Nanobody designs against an antitoxin from Nocardiopsaceae

The target, a Nocardiopsaceae antitoxin: MNEVTLQDAGARLGSLIARAARTGESVRITRDGCAAGVLVSVETYAELQELRRDRDRRLLAEQAAADARGEIAWIRYPARDRSELARGLNEALDL

The starting nanobody, numbered sequentially along its chain: DVQLVESGGGLVQPGGSLRLSCAASESIIRNSIMAWYRQGPGEQRELVAVILTSDRTLYADSVKGRFTISRDNAKNMVYLLMSNLRPEDTAVYYCNRLAGGPWGQGTQVTVSS

Structure prediction before any mutation:
């Protein structure tokens, strides 16, 4: 992983973005010798977001399986209030 | 085991605002689906808001547009910003992982004129 100071990142932002997009490698940005952030390509960011959705799917699936085994009680929604919460959780589970 | 400590409740007039906080005793919030629940007098505990590990948020219809769940992974905190409060929001509020676990003491929110 390449490492640059915040000042250098500001001066070289365009070339750092192009390099990240071309190579897929991230750029670590430091401020006063401490890690401050990481520059990533849009493709790398999309992959990160997909991994986060996969983690949510796994966690929800584990909860649903535990509920089916009687190990936990599934969180009950009021019958009239089943729109966003129920739909959103089902969407996260289904992909 | 993980302890969750809720705070920020109080007495507020209708239309008012409060921010609830949830502190975890261990660094678990980043990797857990977190939720706020509430329990009114004589009622079952109900799910109010959820924040997924991807930061997607979901809300009960009764609070959508008025409540905002958020988290700060560096501080290991979850928050519930409540605005335009109504008497029916009166309850003890709890945070927990979506799958549940040991409950904290909760924090009382009372909306009364």
């Amino acid at each position: 992983m390449n490492e640059v100071t915040l000042q250098d990142a500001g001066a070289r932002l365009g070339s750092l973005i192009a390099r990240a997009a071309r190579t897929g490698e991230s750029v670590r940005i430091t401020r006063d010798g401490c890690a401050a952030g990481v520059l990533v390509s849009v493709e790398t960011y999309a992959e990160l977001q997909e991994l986060r959705r996969d983690r949510d799917r796994r966690l929800l699936a584990e909860q649903a399986a535990a509920d089916a085994r009687g190990e936990i009680a599934w969180i009950r929604y009021p019958a009239r209030d089943r729109s966003e919460l129920a739909r959103g959780l089902n969407e996260a589970l289904d992909l | 085991d993980v302890q969750l400590v809720e705070s920020g409740g109080g007495l507020v007039q209708p239309g008012g605002s409060l921010r609830l906080s949830c502190a975890a005793s261990e660094s678990i919030i980043r990797n857990s689906i977190m939720a706020w629940y509430r329990q009114g007098p004589g009622e079952q505990r109900e799910l109010v808001a959820v924040i997924l590990t991807s930061d997607r948020t979901l809300y009960a219809d009764s609070v959508k547009g008025r409540f905002t769940i958020s988290r700060d992974n560096a501080k290991n905190m979850v928050y519930l910003l409540m605005s335009n409060l109504r008497p029916e929001d009166t309850a003890v509020y709890y945070c927990n992982r979506l799958a549940g676990g040991p409950w904290g003491q909760g924090t009382q929110v009372t909306v009364s004129s």

However plausible they seem, all structures and binding effects here were computed, not measured.

1. We begin with R56G/T57I, in the binder's CDR2 loop. R56 had formed a salt bridge with target E91, while T57 had no steady partner. Predicted binding was improved, and this became the working design. Both new residues only grazed target A92, but binder V50 and L52 gained packing against the target's L89, A92 and L93 patch. Removing the long arginine may have let the loop settle onto that hydrophobic surface.

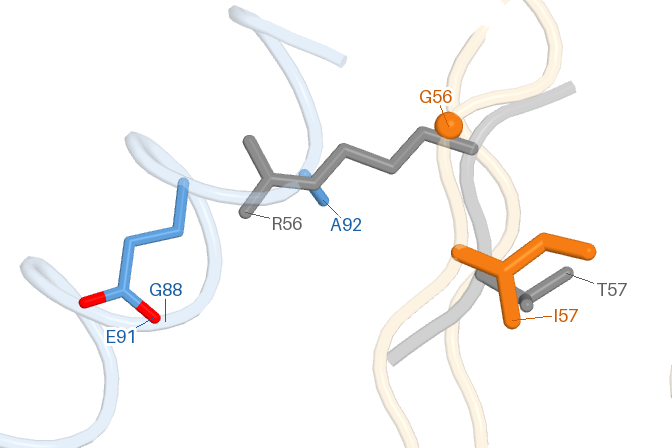
R56G/T57I near target G88, E91 and A92, with old side chains gray, new ones orange and target residues blue. Dashes in these pictures mark polar contacts in a single prediction; the text follows the consensus of the predictions, so the two can differ.

2. Next came I33F/R97M. In CDR1, I33 had rested on target L59 and L60; R97, in CDR3, had no lasting contact. Predicted binding was essentially unchanged, so neither edit was kept. F33 reached further, adding target D56 and Q63, while M97 stayed unengaged. Packing lost by binder L52 and L98 perhaps offset the gain.

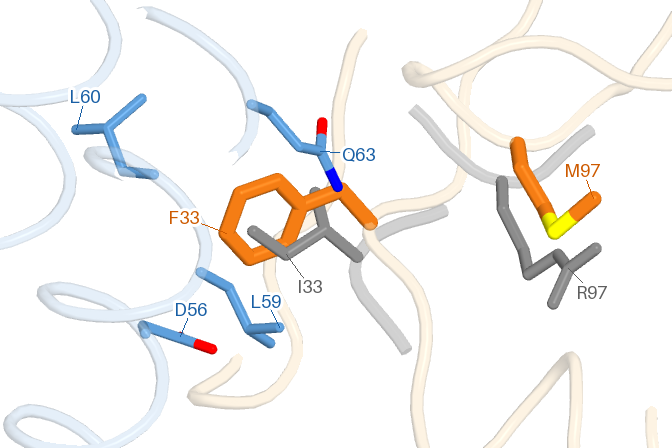
I33F/R97M with target D56, L59, L60 and Q63.

3. G56W/I57M replaced the two residues that grazed target A92. Predicted binding was greatly reduced. W56 lay against target E91, M57 found no partner, and the binder lost packing on target L89 and A92. A bulky residue at 56 probably held the loop off that patch again.

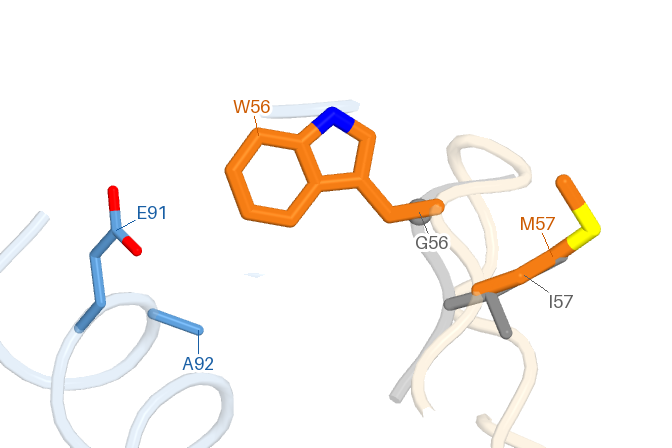
G56W/I57M beside target E91 and A92.

4. In V50R/T53Q, the valine had packed against target L89, and the threonine had hydrogen-bonded to target R55 and D56. The pair was predicted to impair binding severely. No reliable bound arrangement emerged, so we can only infer a cause: a charge pushed against a leucine, disrupted hydrogen bonds, or both.

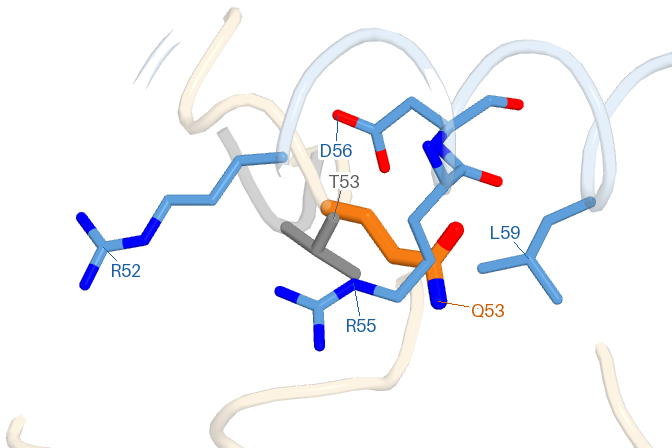
T53Q overlaid on the earlier pose, with target R52, R55, D56 and L59.

5. N31W/I33N changed CDR1, where N31 had hydrogen-bonded to target R55 and I33 had covered target L59 and L60. Expected affinity fell sharply. The binder could not be placed with confidence. Polar asparagine would plausibly suit those leucines poorly, although the tryptophan could also have been responsible.

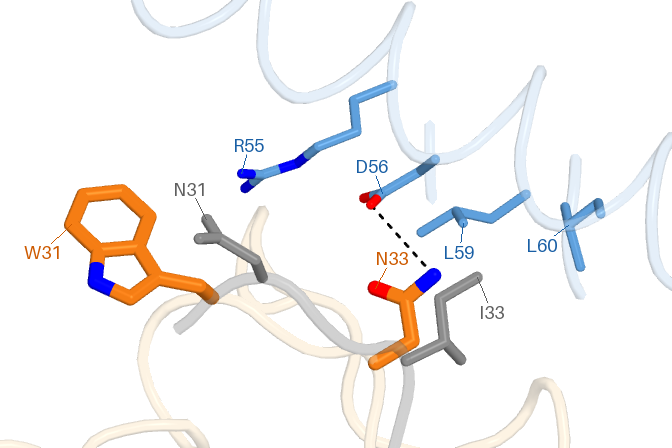
N31W/I33N with target R55, D56, L59 and L60.

6. I33Y/T53Q altered the isoleucine on target L59 and L60 and the threonine bonded to target R55 and D56. Predicted binding was far weaker than for the working design, and the pose was uncertain. The glutamine, shared with design 4, was a reasonable suspect, but it was never tried alone.

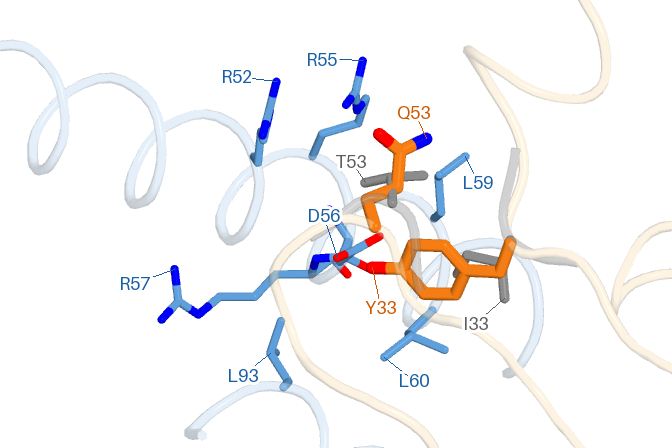
I33Y/T53Q overlaid on the earlier pose, near target R55, D56, L59 and L60.

7. I33F/L52A changed that same isoleucine together with L52, which had touched target D56, A92 and L93. This was expected to reduce affinity. F33 met target D56, L59 and L93, while A52 retained only L93. Since F33 had been tolerated in design 2, the loss of leucine's hydrophobic reach seemed the likelier cause.

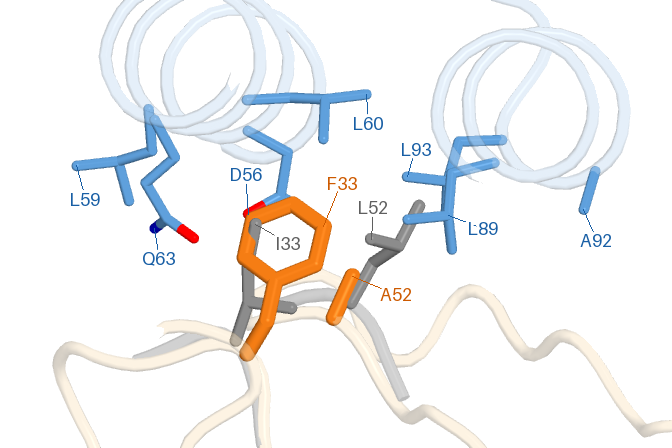
I33F/L52A among target D56, L59, L60, A92 and L93.

8. I33F/G56S paired an edit over target L59 and L60 with one at the glycine that skimmed target A92. Predicted binding was improved, and both edits entered the working design. F33 spanned target D56, L59, L60 and Q63, and S56 nestled against target A92 and L93, though binder L52 and L98 gave up some packing. Comparison with design 2 suggested that serine helped, perhaps by adding contact without much bulk.

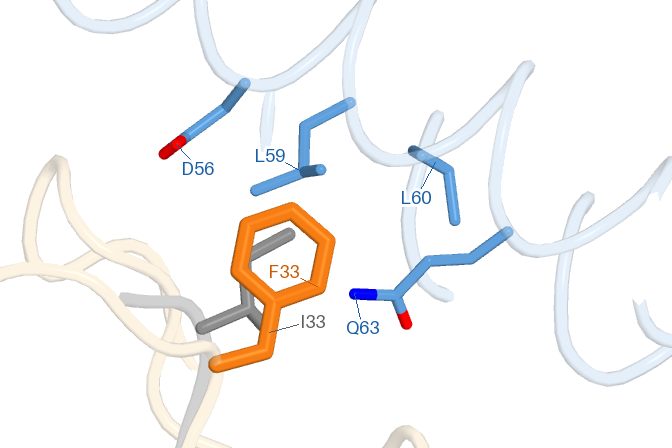
I33F with target D56, L59, L60 and Q63.

9. Before D55T/I57M, binder D55 had formed a salt bridge with target R52, and I57 had brushed target A92. The edits were predicted to impair binding greatly. Neither new residue held a steady contact, and the binder shifted, losing packing on target R53, L89 and A92. The salt bridge may have anchored the loop, though a cost from M57 could not be excluded.

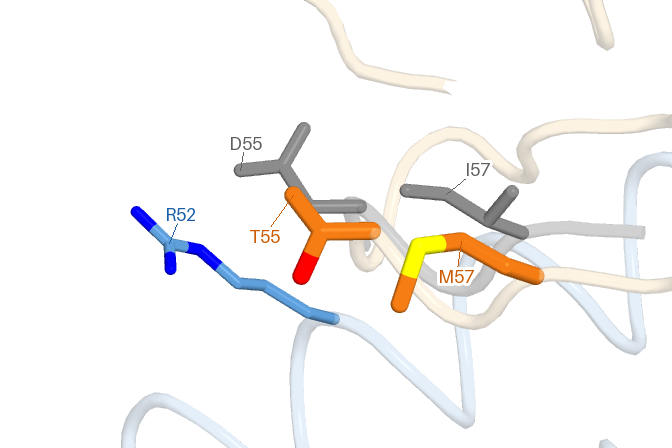
D55T/I57M with target R52.

10. T53H/A99V involved two loops. T53 had hydrogen-bonded to target R52, R55 and D56, while A99 in CDR3 had lightly touched target Q63, I72 and W74. Predicted binding was much reduced. V99 packed against Q63 and I72, and H53 kept hydrogen bonds only to D56. The ring probably fitted this polar site less well than threonine's small hydroxyl-bearing side chain.

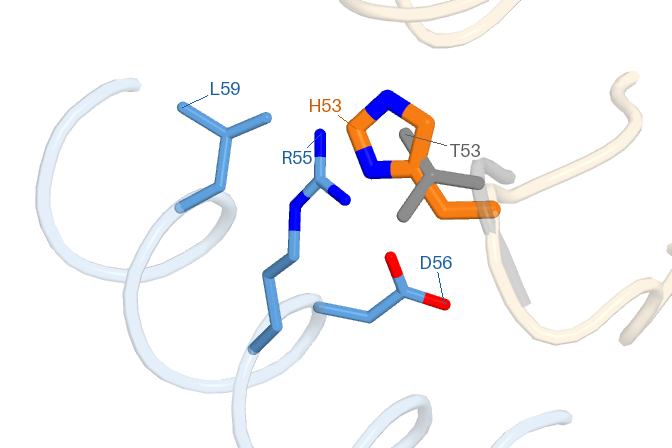
T53H beside target R55, D56 and L59.

11. T53N/S54Q put amides in place of two hydroxyl residues, both hydrogen-bonded to target D56; S54 had also leaned on target R52 and R53. Expected affinity dropped steeply, with no dependable pose to inspect. Amides can form hydrogen bonds too, but their different reach may not have matched this site.

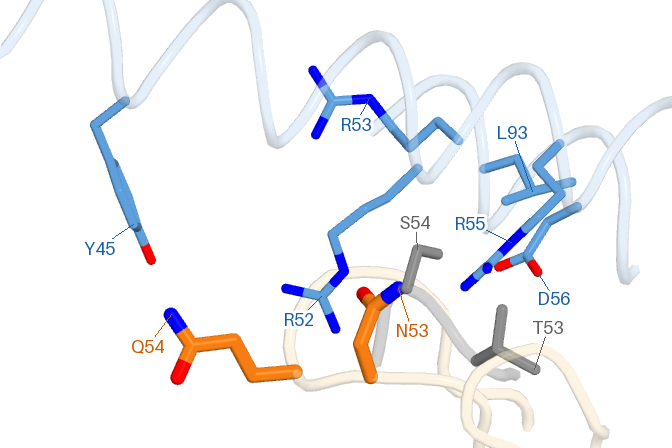
T53N/S54Q overlaid on the earlier pose, near target R52, R53, R55 and D56.

12. T53K/A99V again replaced the threonine bonded to target R52, R55 and D56 and the alanine near target Q63, I72 and W74. Predicted binding was reduced. V99 packed as before. K53 kept the backbone hydrogen bonds and reached target L59, but brought a positive charge close to R55, a likely penalty. With V99 common to both designs, lysine cost less than histidine, perhaps through its flexibility.

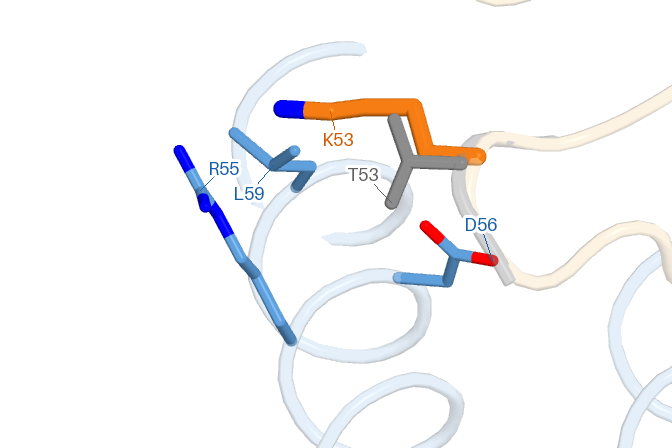
T53K beside target R55, D56 and L59.

13. In L52W/I57M, the leucine had sat against target L89 and L93, and the isoleucine at the edge of target A92. The combination was expected to reduce affinity markedly. The binder's placement was unresolved. Tryptophan may have overfilled the space, although every design carrying M57 had fared poorly.

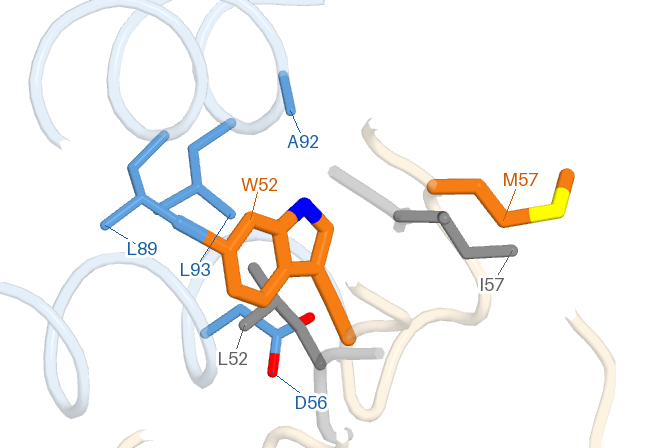
L52W/I57M with target D56, L89, A92 and L93.

14. F33G/L98I removed the ring lying across target D56, L59, L60 and Q63 and reshaped the leucine on target W74. Predicted binding was strongly reduced, and no convincing complex formed. Glycine presumably left the target's leucines uncovered; the isoleucine's share remained unknown.

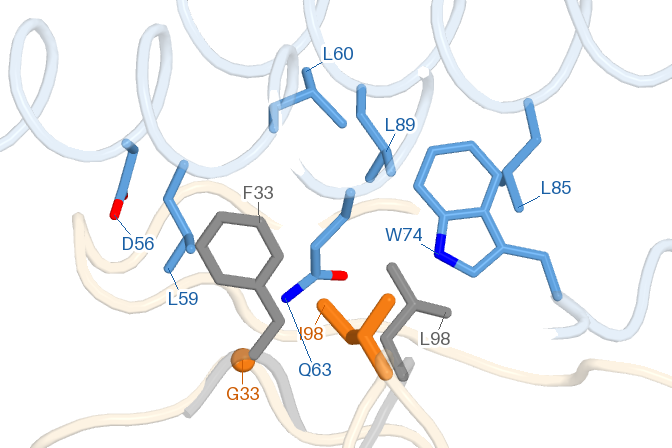
F33G/L98I overlaid on the earlier pose, near target L59, L60, Q63 and W74.

15. With L58Y/R97M, the old leucine had contacted target G88 and L89, and the arginine had no regular partner. The edits were expected to enhance affinity, and both joined the working design. Y58 kept those contacts and added target L85, while binder A60 met target P78. M97 made no steady contact, so the likelier explanation was a broad ring fitting over the helix where glycine left room.

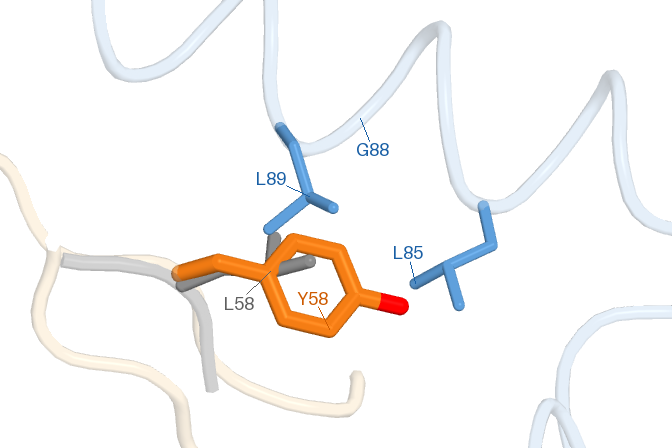
L58Y with target L85, G88 and L89.

16. F33W/T53Y enlarged the phenylalanine on target D56, L59, L60 and Q63 and the threonine bonded to target R55 and D56. Predicted binding was heavily impaired. W33 gained a hydrogen bond to D56, and Y53 lay against target R52 and R55 but kept only its backbone bond to D56. The binder shifted, and its framework lost packing on target I75 and Y77, suggesting that the added bulk displaced it.

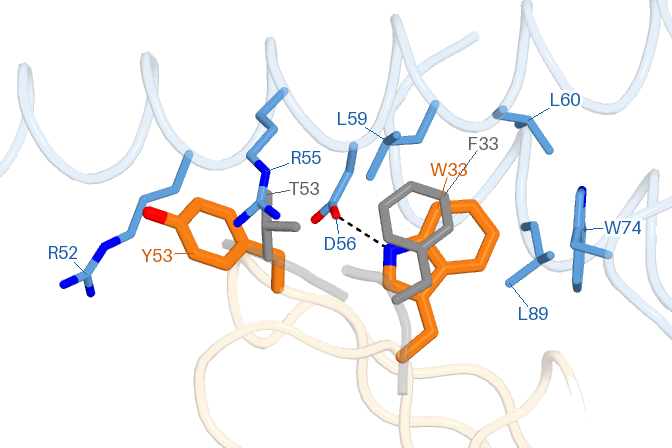
F33W/T53Y among target R52, R55, D56, L59 and L60.

17. S54K/L98M exchanged the serine that had bonded to target D56, beside R52 and R53, and the leucine resting on target W74. A large loss of affinity was predicted. Without a trustworthy pose, contacts could not explain it, though a lysine next to two arginines would plausibly be repelled.

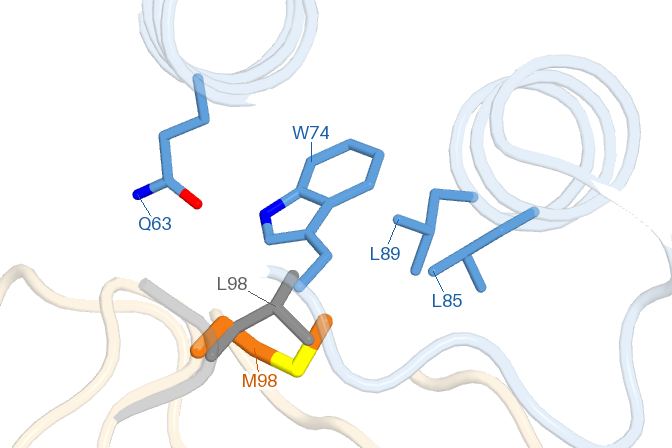
L98M overlaid on the earlier pose, with target Q63, W74, L85 and L89.

The best overall was design 15, which carried I33F/R56S/T57I/L58Y/R97M relative to the start. Its predicted binding was greatly improved, and its interface was modelled with confidence.

Its sequence: DVQLVESGGGLVQPGGSLRLSCAASESIIRNSFMAWYRQGPGEQRELVAVILTSDSIYYADSVKGRFTISRDNAKNMVYLLMSNLRPEDTAVYYCNMLAGGPWGQGTQVTVSS

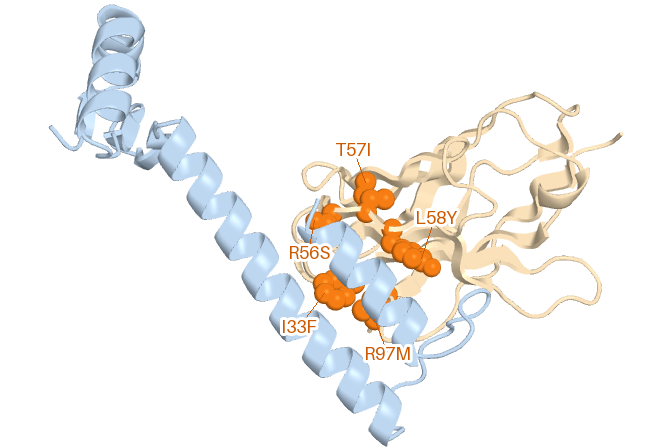
The whole final complex, with the target pale blue, the binder pale orange and side chains that differ from the start as orange spheres.

So what did this target want? Around its charged R52, R55 and D56, the predictions favored small hydroxyl side chains at binder 53 and 54, and probably an aspartate at 55. Over target L59 and L60, they favored a hydrophobic residue at binder 33, with phenylalanine in the best design. Along the target helix from L85 to L93, they favored binder V50, L52, a small residue such as serine at 56, and tyrosine at 58. Binder L98 covered target W74, while framework residues Y37, Q44 to L47 and W103 held the target loop at I75 and Y77.

The predictions disfavored designs with larger side chains at binder 53 or 54, arginine at 50, bulk at 56, methionine at 57, alanine or tryptophan at 52, or glycine or asparagine at 33. Because the edits always came in pairs, these preferences for single positions remained inferences.